Engineer: This site mixes exposed strand backbone and small hydrophobic patches with acidic and basic side chains, so a binder has to satisfy polar groups while covering greasy ones. The target is a CheW-like domain-containing protein from Rhodobacterales.

Target sequence: MLLIFRLEGESFGVSVDSVQEILDPQDPTPVPNADPFAYGLINVRGVVVPVIDVRRRLRMAPVDRKDTTRMIVLEHEIDGKMTKLAFSADAVDTVIEADLTALEKVPDLGASWPQSYLRGAIRRDDDLVVLLDTQTLFAPVMQSTAA

Starting minibinder: GNNYGMKFVIRKGKGYYKVFVETKRIDDKKLLKKLIEEDLKEEDFKDKKSVKIIYMEIYIEEKDKIKALVKIKVN

The predicted pose of the binder on its target:
Amino acid sequence: MLLIFRLEGESFGVSVDSVQEILDPQDPTPVPNADPFAYGLINVRGVVVPVIDVRRRLRMAPVDRKDTTRMIVLEHEIDGKMTKLAFSADAVDTVIEADLTALEKVPDLGASWPQSYLRGAIRRDDDLVVLLDTQTLFAPVMQSTAA
Amino acid sequence: GNNYGMKFVIRKGKGYYKVFVETKRIDDKKLLKKLIEEDLKEEDFKDKKSVKIIYMEIYIEEKDKIKALVKIKVN
Repeated sequence: MLLIFRLEGESFGVSVDSVQEILDPQDPTPVPNADPFAYGLINVRGVVVPVIDVRRRLRMAPVDRKDTTRMIVLEHEIDGKMTKLAFSADAVDTVIEADLTALEKVPDLGASWPQSYLRGAIRRDDDLVVLLDTQTLFAPVMQSTAA
Repeated sequence: GNNYGMKFVIRKGKGYYKVFVETKRIDDKKLLKKLIEEDLKEEDFKDKKSVKIIYMEIYIEEKDKIKALVKIKVN
């Protein structure tokens, strides 16, 4: 099962198993001397959660907040610990069933999305849904801090 | 069942269940919570004593539909 959301007019998906919260947007508190992956912090009911700039990692332009904008909080096991991270989506769509054994390669649509952050694509009617590799999106944070 | 066409995607968490809810629009949020609890108890947790929403986040609220992420405790 995938949660479908939009970034810059394109449909993306993540596993619902990793989704912890879907919140109204917050302005992240900037982090001095920011690592490329952690561009700010938000408060999720008293817990401080790093915000990943997924648009920048996908080489997308920043966008202004819309009425549809949502903050998605994910939780992943990283180095044996459950870690929460958040990102902003232009809109949240729906939850779909998907066969992850039948992922296609992401087509070269002229976009320069780094392939290491993508697990593949699935077709949904007339739409292409690109799966994010959220483990890889977060892993540079953990590997960077270990150096 | 009810006439709101409620659909649930249920995932087990630590000490709770995570439920993605899609339904026709229900303006009364107390009624929405009650119907979600009743439908989950009746259809997915028949063998349990109770279903209680401990947290609800509505991330889509449109003229014809609501989509929410809820966390429930089941006894």

Analyst: The binder meets it with four strands. All structures and binding changes here are computed predictions, not laboratory measurements.

Engineer: Binder Tyr59 rests against target Ile22 and Val92 and makes a backbone hydrogen bond with Arg70, while binder Ile60 grazes target Val92 and Asp93. Which binds more tightly, p.Tyr59Lys + p.Ile60Thr or the start?

Analyst: The start, by a large predicted margin. The variant has no reliable placement. Lost aromatic packing may matter, but the mutations are not separated.

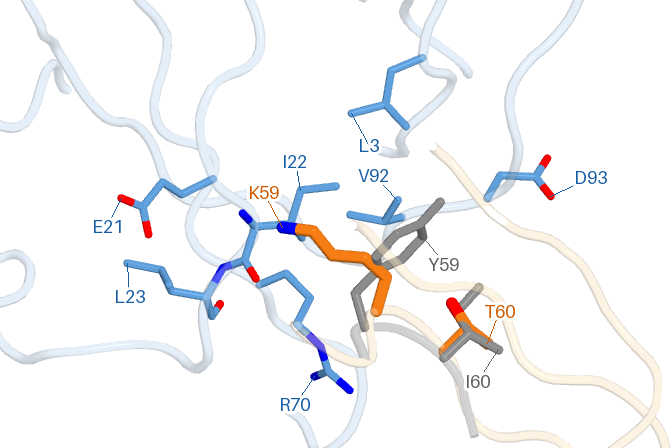
The p.Tyr59Lys + p.Ile60Thr variant overlaid on the earlier pose, with old side chains gray, new ones orange and target residues, including Ile22, Arg70 and Val92, blue. These views use one predicted model apiece and draw its polar contacts as dashes; only those that persist from model to model count as bonds in the text.

Engineer: Binder Glu57 contacts target Glu21, Arg45 and the Ile22 backbone, and binder Lys67 hydrogen-bonds to the target's Asp93 backbone. Assuming p.Glu57Lys + p.Lys67Pro, does predicted binding drop?

Analyst: Yes, it is predicted to drop. Lys57 pairs with target Asp24 but approaches positive Arg70, and Pro67 only brushes target Asp93. Proline's inability to donate a hydrogen bond may contribute.

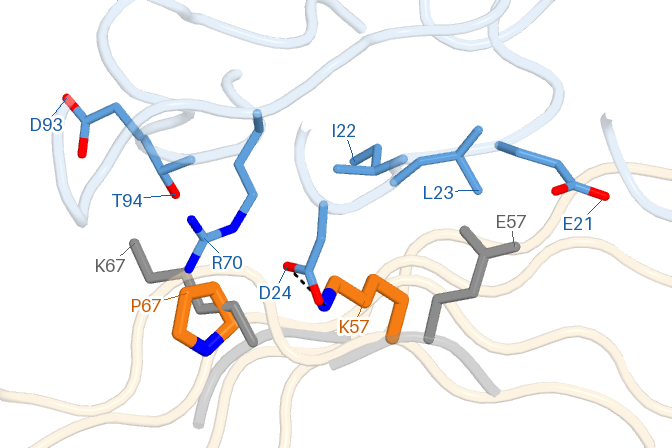
The p.Glu57Lys + p.Lys67Pro sites beside target Asp24, Arg70 and Asp93.

Engineer: Binder Tyr16 hydrogen-bonds to target Gln20, and binder Glu22 to target Thr94 and the Val95 backbone. Will the target be held less tightly after p.Tyr16Glu + p.Glu22Arg?

Analyst: Yes, far less tightly in the prediction, with no dependable bound arrangement. Disrupting either set of hydrogen bonds could be responsible.

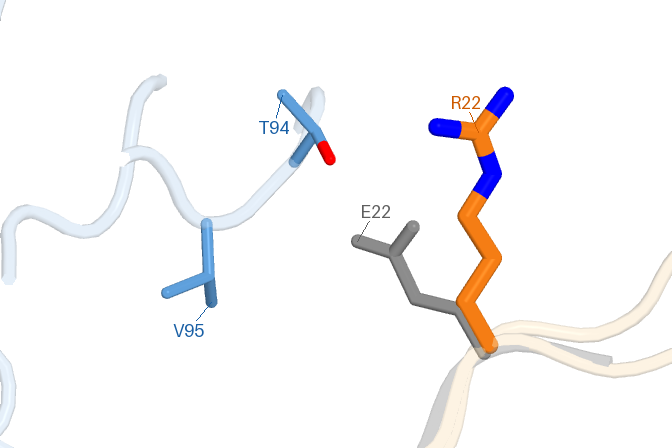
The p.Glu22Arg mutation overlaid on the earlier pose, near target Thr94 and Val95.

Engineer: Binder Leu69 lies against target Glu21. Would ordering p.Leu69Asn give me a better binder?

Analyst: No, a much worse one is predicted, without a convincing docking position. This spot probably needs nonpolar surface that an amide cannot supply.

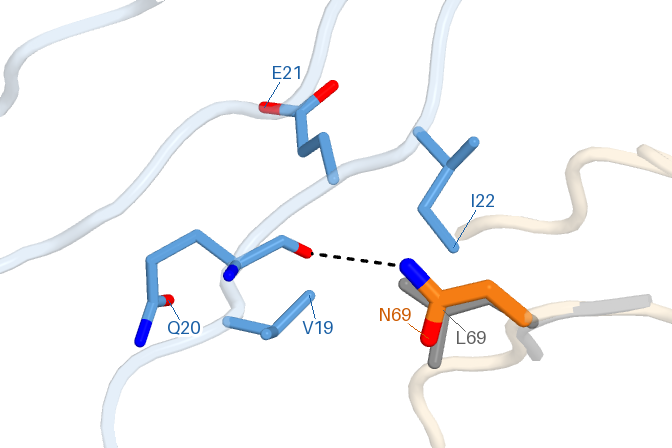
The p.Leu69Asn site beside target Glu21 and Ile22.

Engineer: Binder Tyr55 leans on target Arg45. Compare p.Tyr55Arg with the start: which binds more tightly?

Analyst: The variant is predicted to, by far, and becomes the best design so far. Arg55 still touches target Arg45 despite their like charges. Binder Glu57 gains packing with target Leu23, and binder Tyr59 with target Arg70. The strand may settle more snugly, though the contacts hardly explain so large a gain.

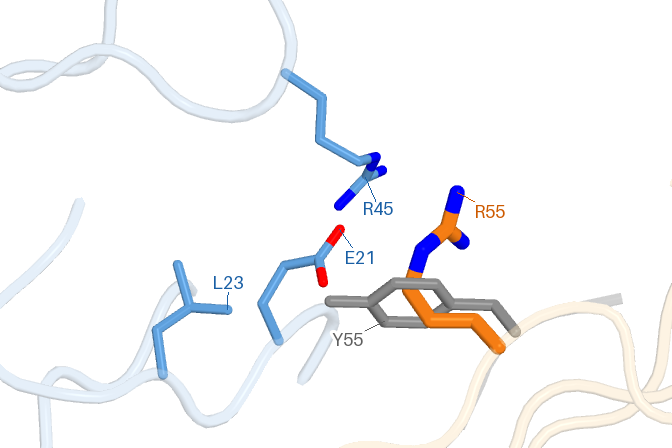
The p.Tyr55Arg site beside target Glu21, Leu23 and Arg45.

Engineer: Binder Glu22 bonds to target Thr94, and binder Glu57 touches target Glu21, Ile22 and Leu23. If p.Glu22Phe + p.Glu57Asp is added, is binding expected to fall?

Analyst: Yes, it is expected to fall sharply. Phe22 meets target Val95 but loses the Thr94 bond, Asp57 keeps the bond to the target's Ile22 backbone, and binder Phe20 leaves target Val19. Either mutation could carry the cost.

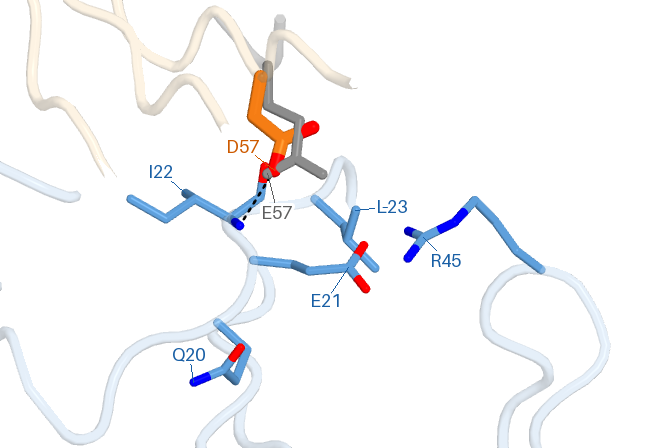
The p.Glu57Asp site beside target Glu21, Ile22 and Leu23.

Engineer: Binder Lys18 bonds to the backbone of target Val16, Asp17 and Val19. Binder Glu22 holds target Thr94, and binder Leu69 covers target Glu21 and Ile22. Will p.Lys18Arg + p.Glu22Met + p.Leu69Ile loosen binding?

Analyst: Yes, greatly, as modelled. Of those target contacts, Arg18 keeps only Val19 and Ile69 only Ile22, while Met22 trades Thr94 for Val95. Binder Lys71 also loses its bonds to target Gln20 and Glu21. The thinner polar network is a plausible cause.

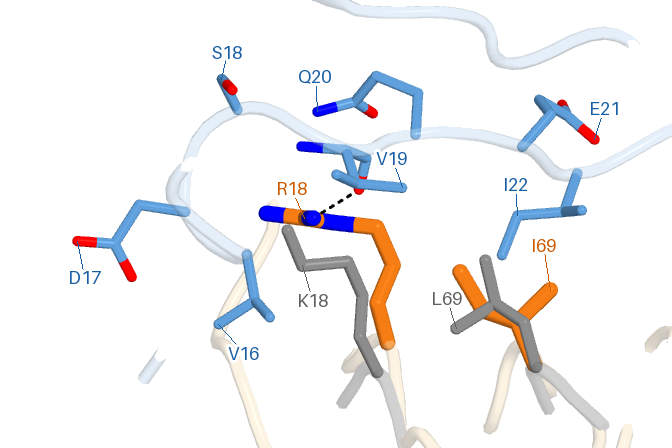
The p.Lys18Arg + p.Leu69Ile sites along target Val16 through Ile22.

Engineer: Binder Lys67 bonds to the target's Asp93 backbone. Would p.Lys67Arg give me a better binder?

Analyst: No, an equivalent one is predicted, so it is not kept. Arg67 retains that bond and adds a salt bridge to the same residue, perhaps offset by binder Glu57 leaving target Leu23.

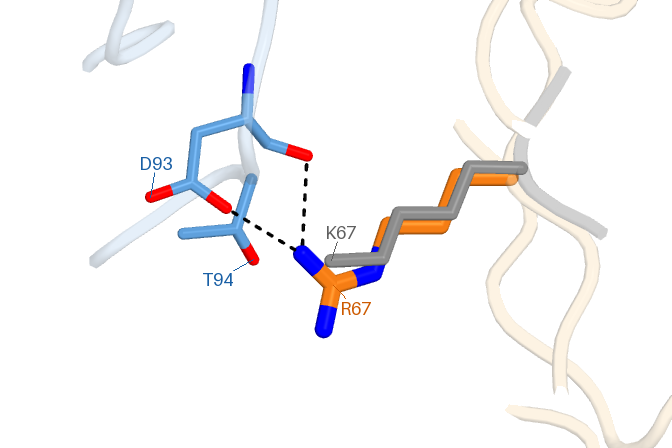
The p.Lys67Arg site beside target Asp93 and Thr94.

Engineer: Binder Lys63 sits in a loop without lasting target contact. Which binds more tightly, p.Lys63Pro or the best design so far?

Analyst: Neither; they look equivalent in the prediction, and lysine stays. Proline makes no lasting contact either, and the loop apparently tolerates its rigidity.

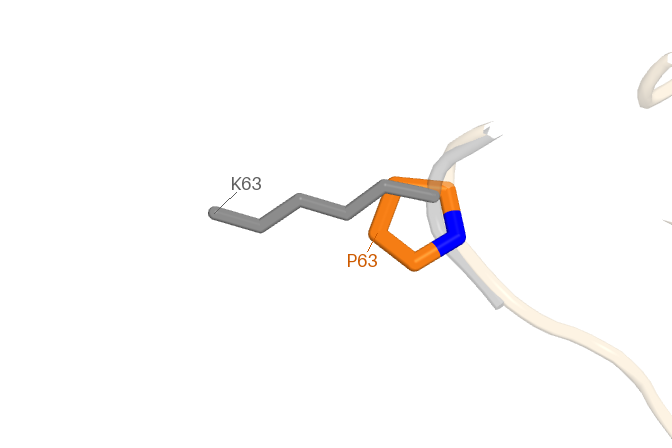
The p.Lys63Pro site, with no target residue close enough to draw.

Engineer: Binder Lys71 bonds to the target's Gln20 backbone and pairs with its Glu21, near its Arg45. Assuming p.Lys71Phe, does predicted binding drop?

Analyst: Yes, a drop is predicted. Phe71 merely rests on target Gln20, and binder Tyr16 loses its bond to that residue. A ring seemingly cannot replace the charged hydrogen-bond donor.

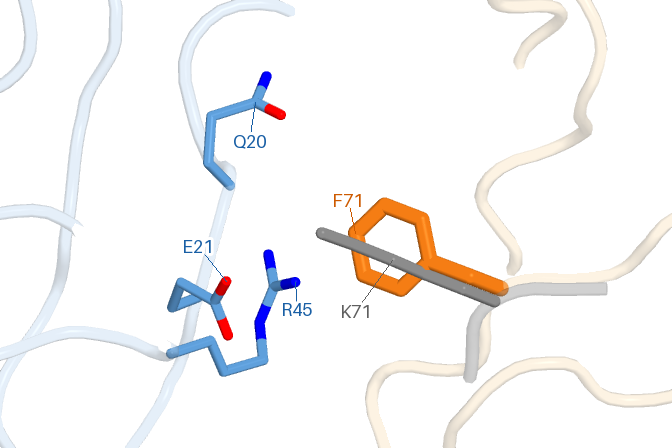
The p.Lys71Phe site beside target Gln20, Glu21 and Arg45.

Engineer: Binder Arg11 covers target Met1 and Val16 and pairs with Asp17, while binder Glu22 bonds to target Thr94. Will binding be looser after p.Arg11Gln + p.Glu22Ala?

Analyst: Yes, far looser by prediction, and no trustworthy complex emerges. Glutamine cannot form the salt bridge, nor alanine the side-chain hydrogen bond, so both may contribute.

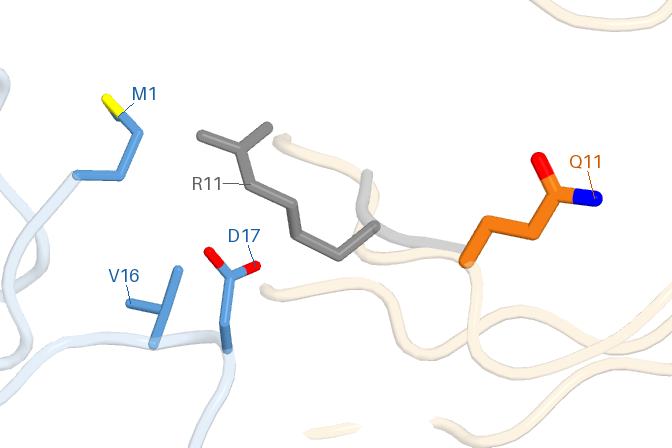
The p.Arg11Gln mutation overlaid on the earlier pose, near target Met1, Val16 and Asp17.

Engineer: In the binder, helix residue Asp39 has no stable target contact, while Ile60 and Lys67 both touch target Asp93. Would ordering p.Asp39Thr + p.Ile60Asn + p.Lys67Arg improve on what I have?

Analyst: Yes, a better binder is predicted, and all three carry forward. Asn60 bonds to the target's Val92 backbone, Arg67 adds a bond to target Thr94, and Thr39 makes no stable contact. Since Arg67 alone is neutral, the new backbone bond is an attractive but unproven explanation.

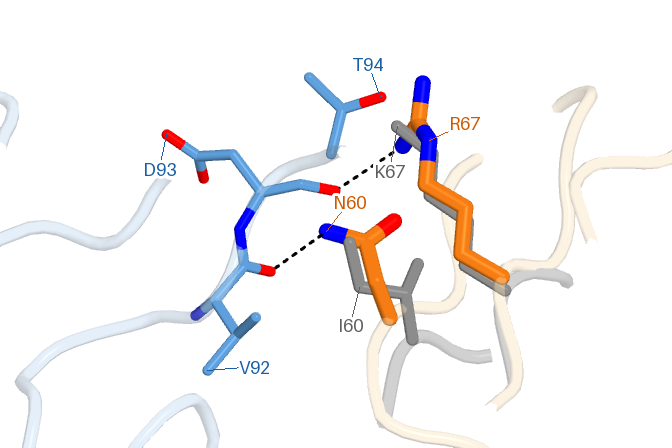
The p.Ile60Asn + p.Lys67Arg sites beside target Val92, Asp93 and Thr94.

Engineer: Binder Arg11 now touches target Val16 and pairs with Asp17. Which binds more tightly, p.Arg11Phe or the best design so far?

Analyst: The best design so far, by a wide computed margin. Phe11 contacts target Met1, Val16 and Asp17, but packing apparently cannot repay the lost salt bridge.

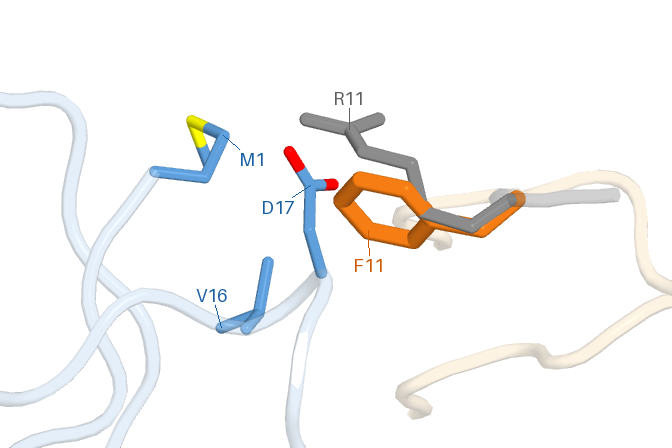
The p.Arg11Phe site beside target Met1, Val16 and Asp17.

Engineer: Binder loop residue Lys48 has no persistent target contact. Assuming p.Lys48Tyr, is binding predicted to drop?

Analyst: Yes, a steep drop is predicted, and the binder's placement becomes uncertain. The contacts do not explain this.

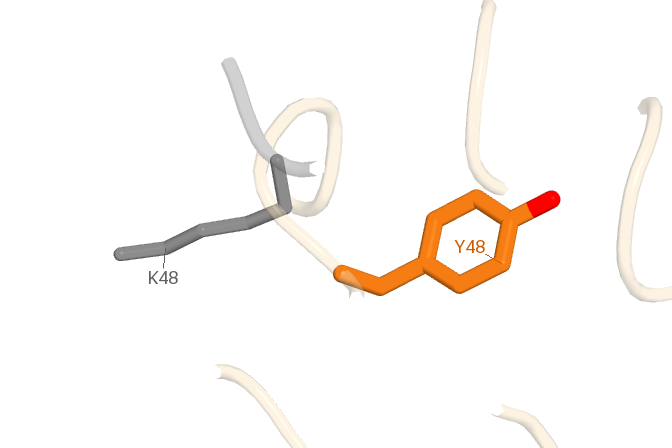
The p.Lys48Tyr mutation overlaid on the earlier pose, with no target residue close enough to draw.

Engineer: Binder Gly13 lacks a regular target partner, and binder Arg67 bonds to target Asp93 and Thr94. Will the target be held less tightly after p.Gly13Glu + p.Arg67Lys?

Analyst: No, more tightly as modelled, and both are kept. Glu13 skims target Asp17 and Gln20. The restored Lys67 gives up target Thr94 but holds Asp93 by both backbone bond and salt bridge. Replacing glycine might steady the strand, though neither mutation is isolated here.

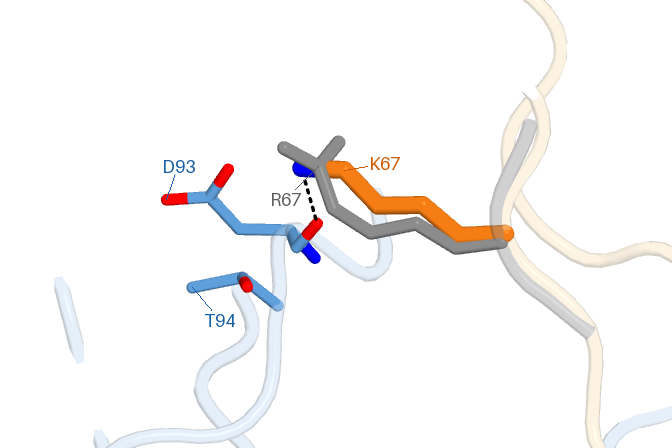
The p.Arg67Lys site beside target Asp93 and Thr94.

Engineer: Binder Glu57 lies against the target's like-charged Glu21 and bonds to its Ile22 backbone. Would p.Glu57Tyr give me a better binder?

Analyst: No, a comparable one is expected, so glutamate stays. Tyr57 spreads over target Ile22, Leu23, Asp24 and Arg70, hydrogen-bonding to the last two. These gains may only balance the lost Ile22 bond.

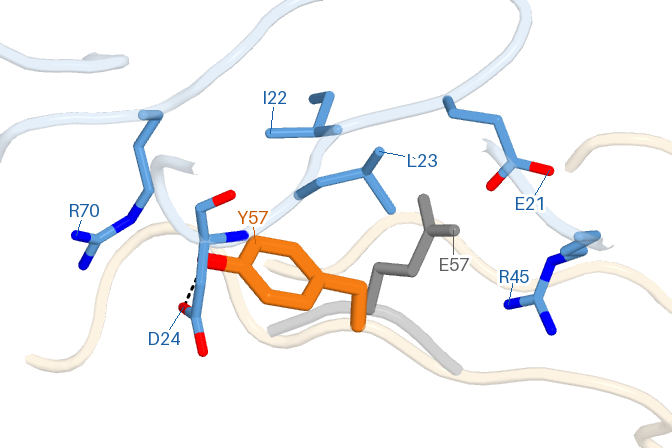
The p.Glu57Tyr site beside target Ile22, Leu23, Asp24 and Arg70.

Engineer: Binder Arg11 still touches target Val16 and pairs with Asp17. Compare p.Arg11Asp with the best design so far: which binds more tightly?

Analyst: The best design so far is predicted to. Asp11 loses the packing and puts a negative charge near target Asp17, probably turning attraction into repulsion.

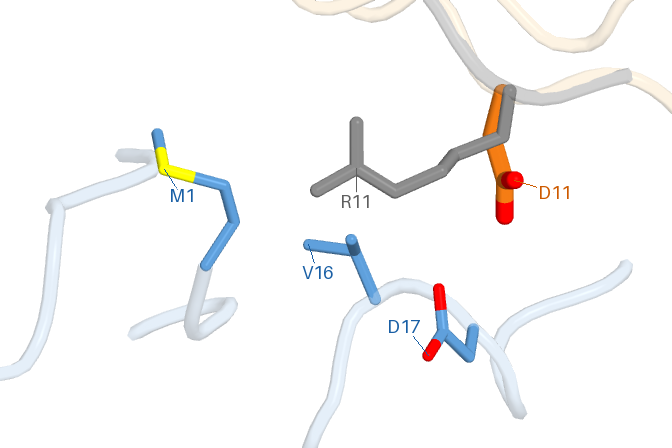
The p.Arg11Asp site beside target Met1, Val16 and Asp17.

Engineer: Binder Lys18 bonds to the backbone of target Val16, Asp17 and Val19. Assuming p.Lys18Leu, does predicted binding drop?

Analyst: Yes, it is predicted to drop. Leu18 only rests against target Gln20, to which binder Tyr16 and Lys71 lose their bonds. Lysine's ammonium group likely organizes this polar patch.

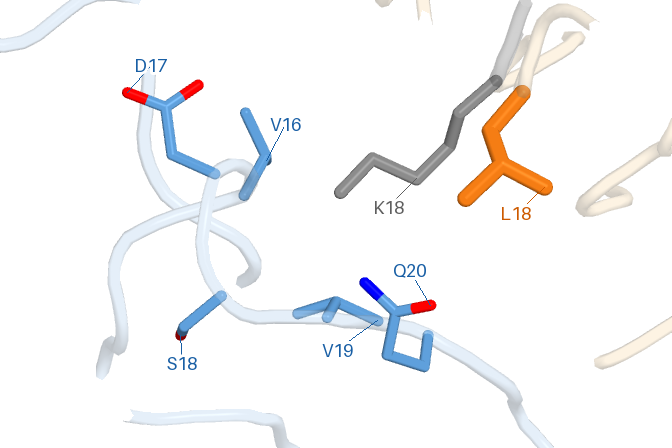
The p.Lys18Leu site along target Val16 through Gln20.

Engineer: Which design is best overall?

Analyst: The one carrying p.Gly13Glu + p.Asp39Thr + p.Tyr55Arg + p.Ile60Asn. It is predicted to bind far better than the start, with a confidently modelled interface.

Final sequence: GNNYGMKFVIRKEKGYYKVFVETKRIDDKKLLKKLIEETLKEEDFKDKKSVKIIRMEIYNEEKDKIKALVKIKVN

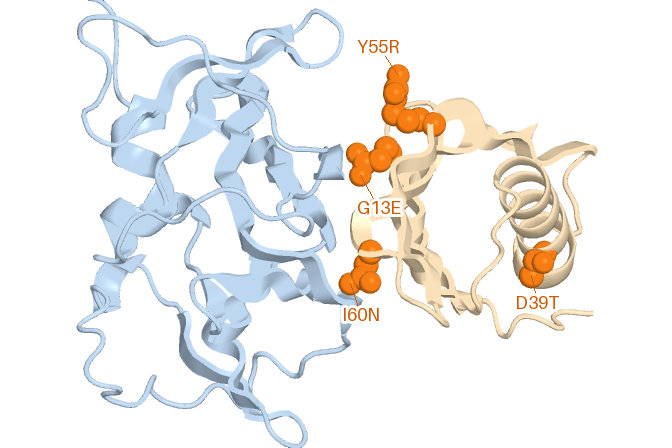
The final complex, with the target pale blue, the binder pale orange and side chains that differ from the start as orange spheres.

Engineer: What does this target want from a binder?

Analyst: The predictions favor well-placed positive hydrogen-bond donors: Arg11 for target Asp17, Lys18 for the target backbone around Val16 to Val19, and Lys71 for target Gln20 and Glu21. They prefer arginine to tyrosine at binder position 55, and accept lysine or arginine at 67 and glutamate or tyrosine at 57.

Binder Val9, Phe20, Tyr59 and Leu69 supply nonpolar packing, though only Leu69 is changed alone. Binder Glu22 and Asn60 offer hydrogen bonds to target Thr94 and Val92, with support only from combined mutations.

The predictions argue against hydrophobic replacements at binder positions 11, 18 and 71, an acid at 11, a small polar residue at 69 and, for unclear reasons, tyrosine at 48.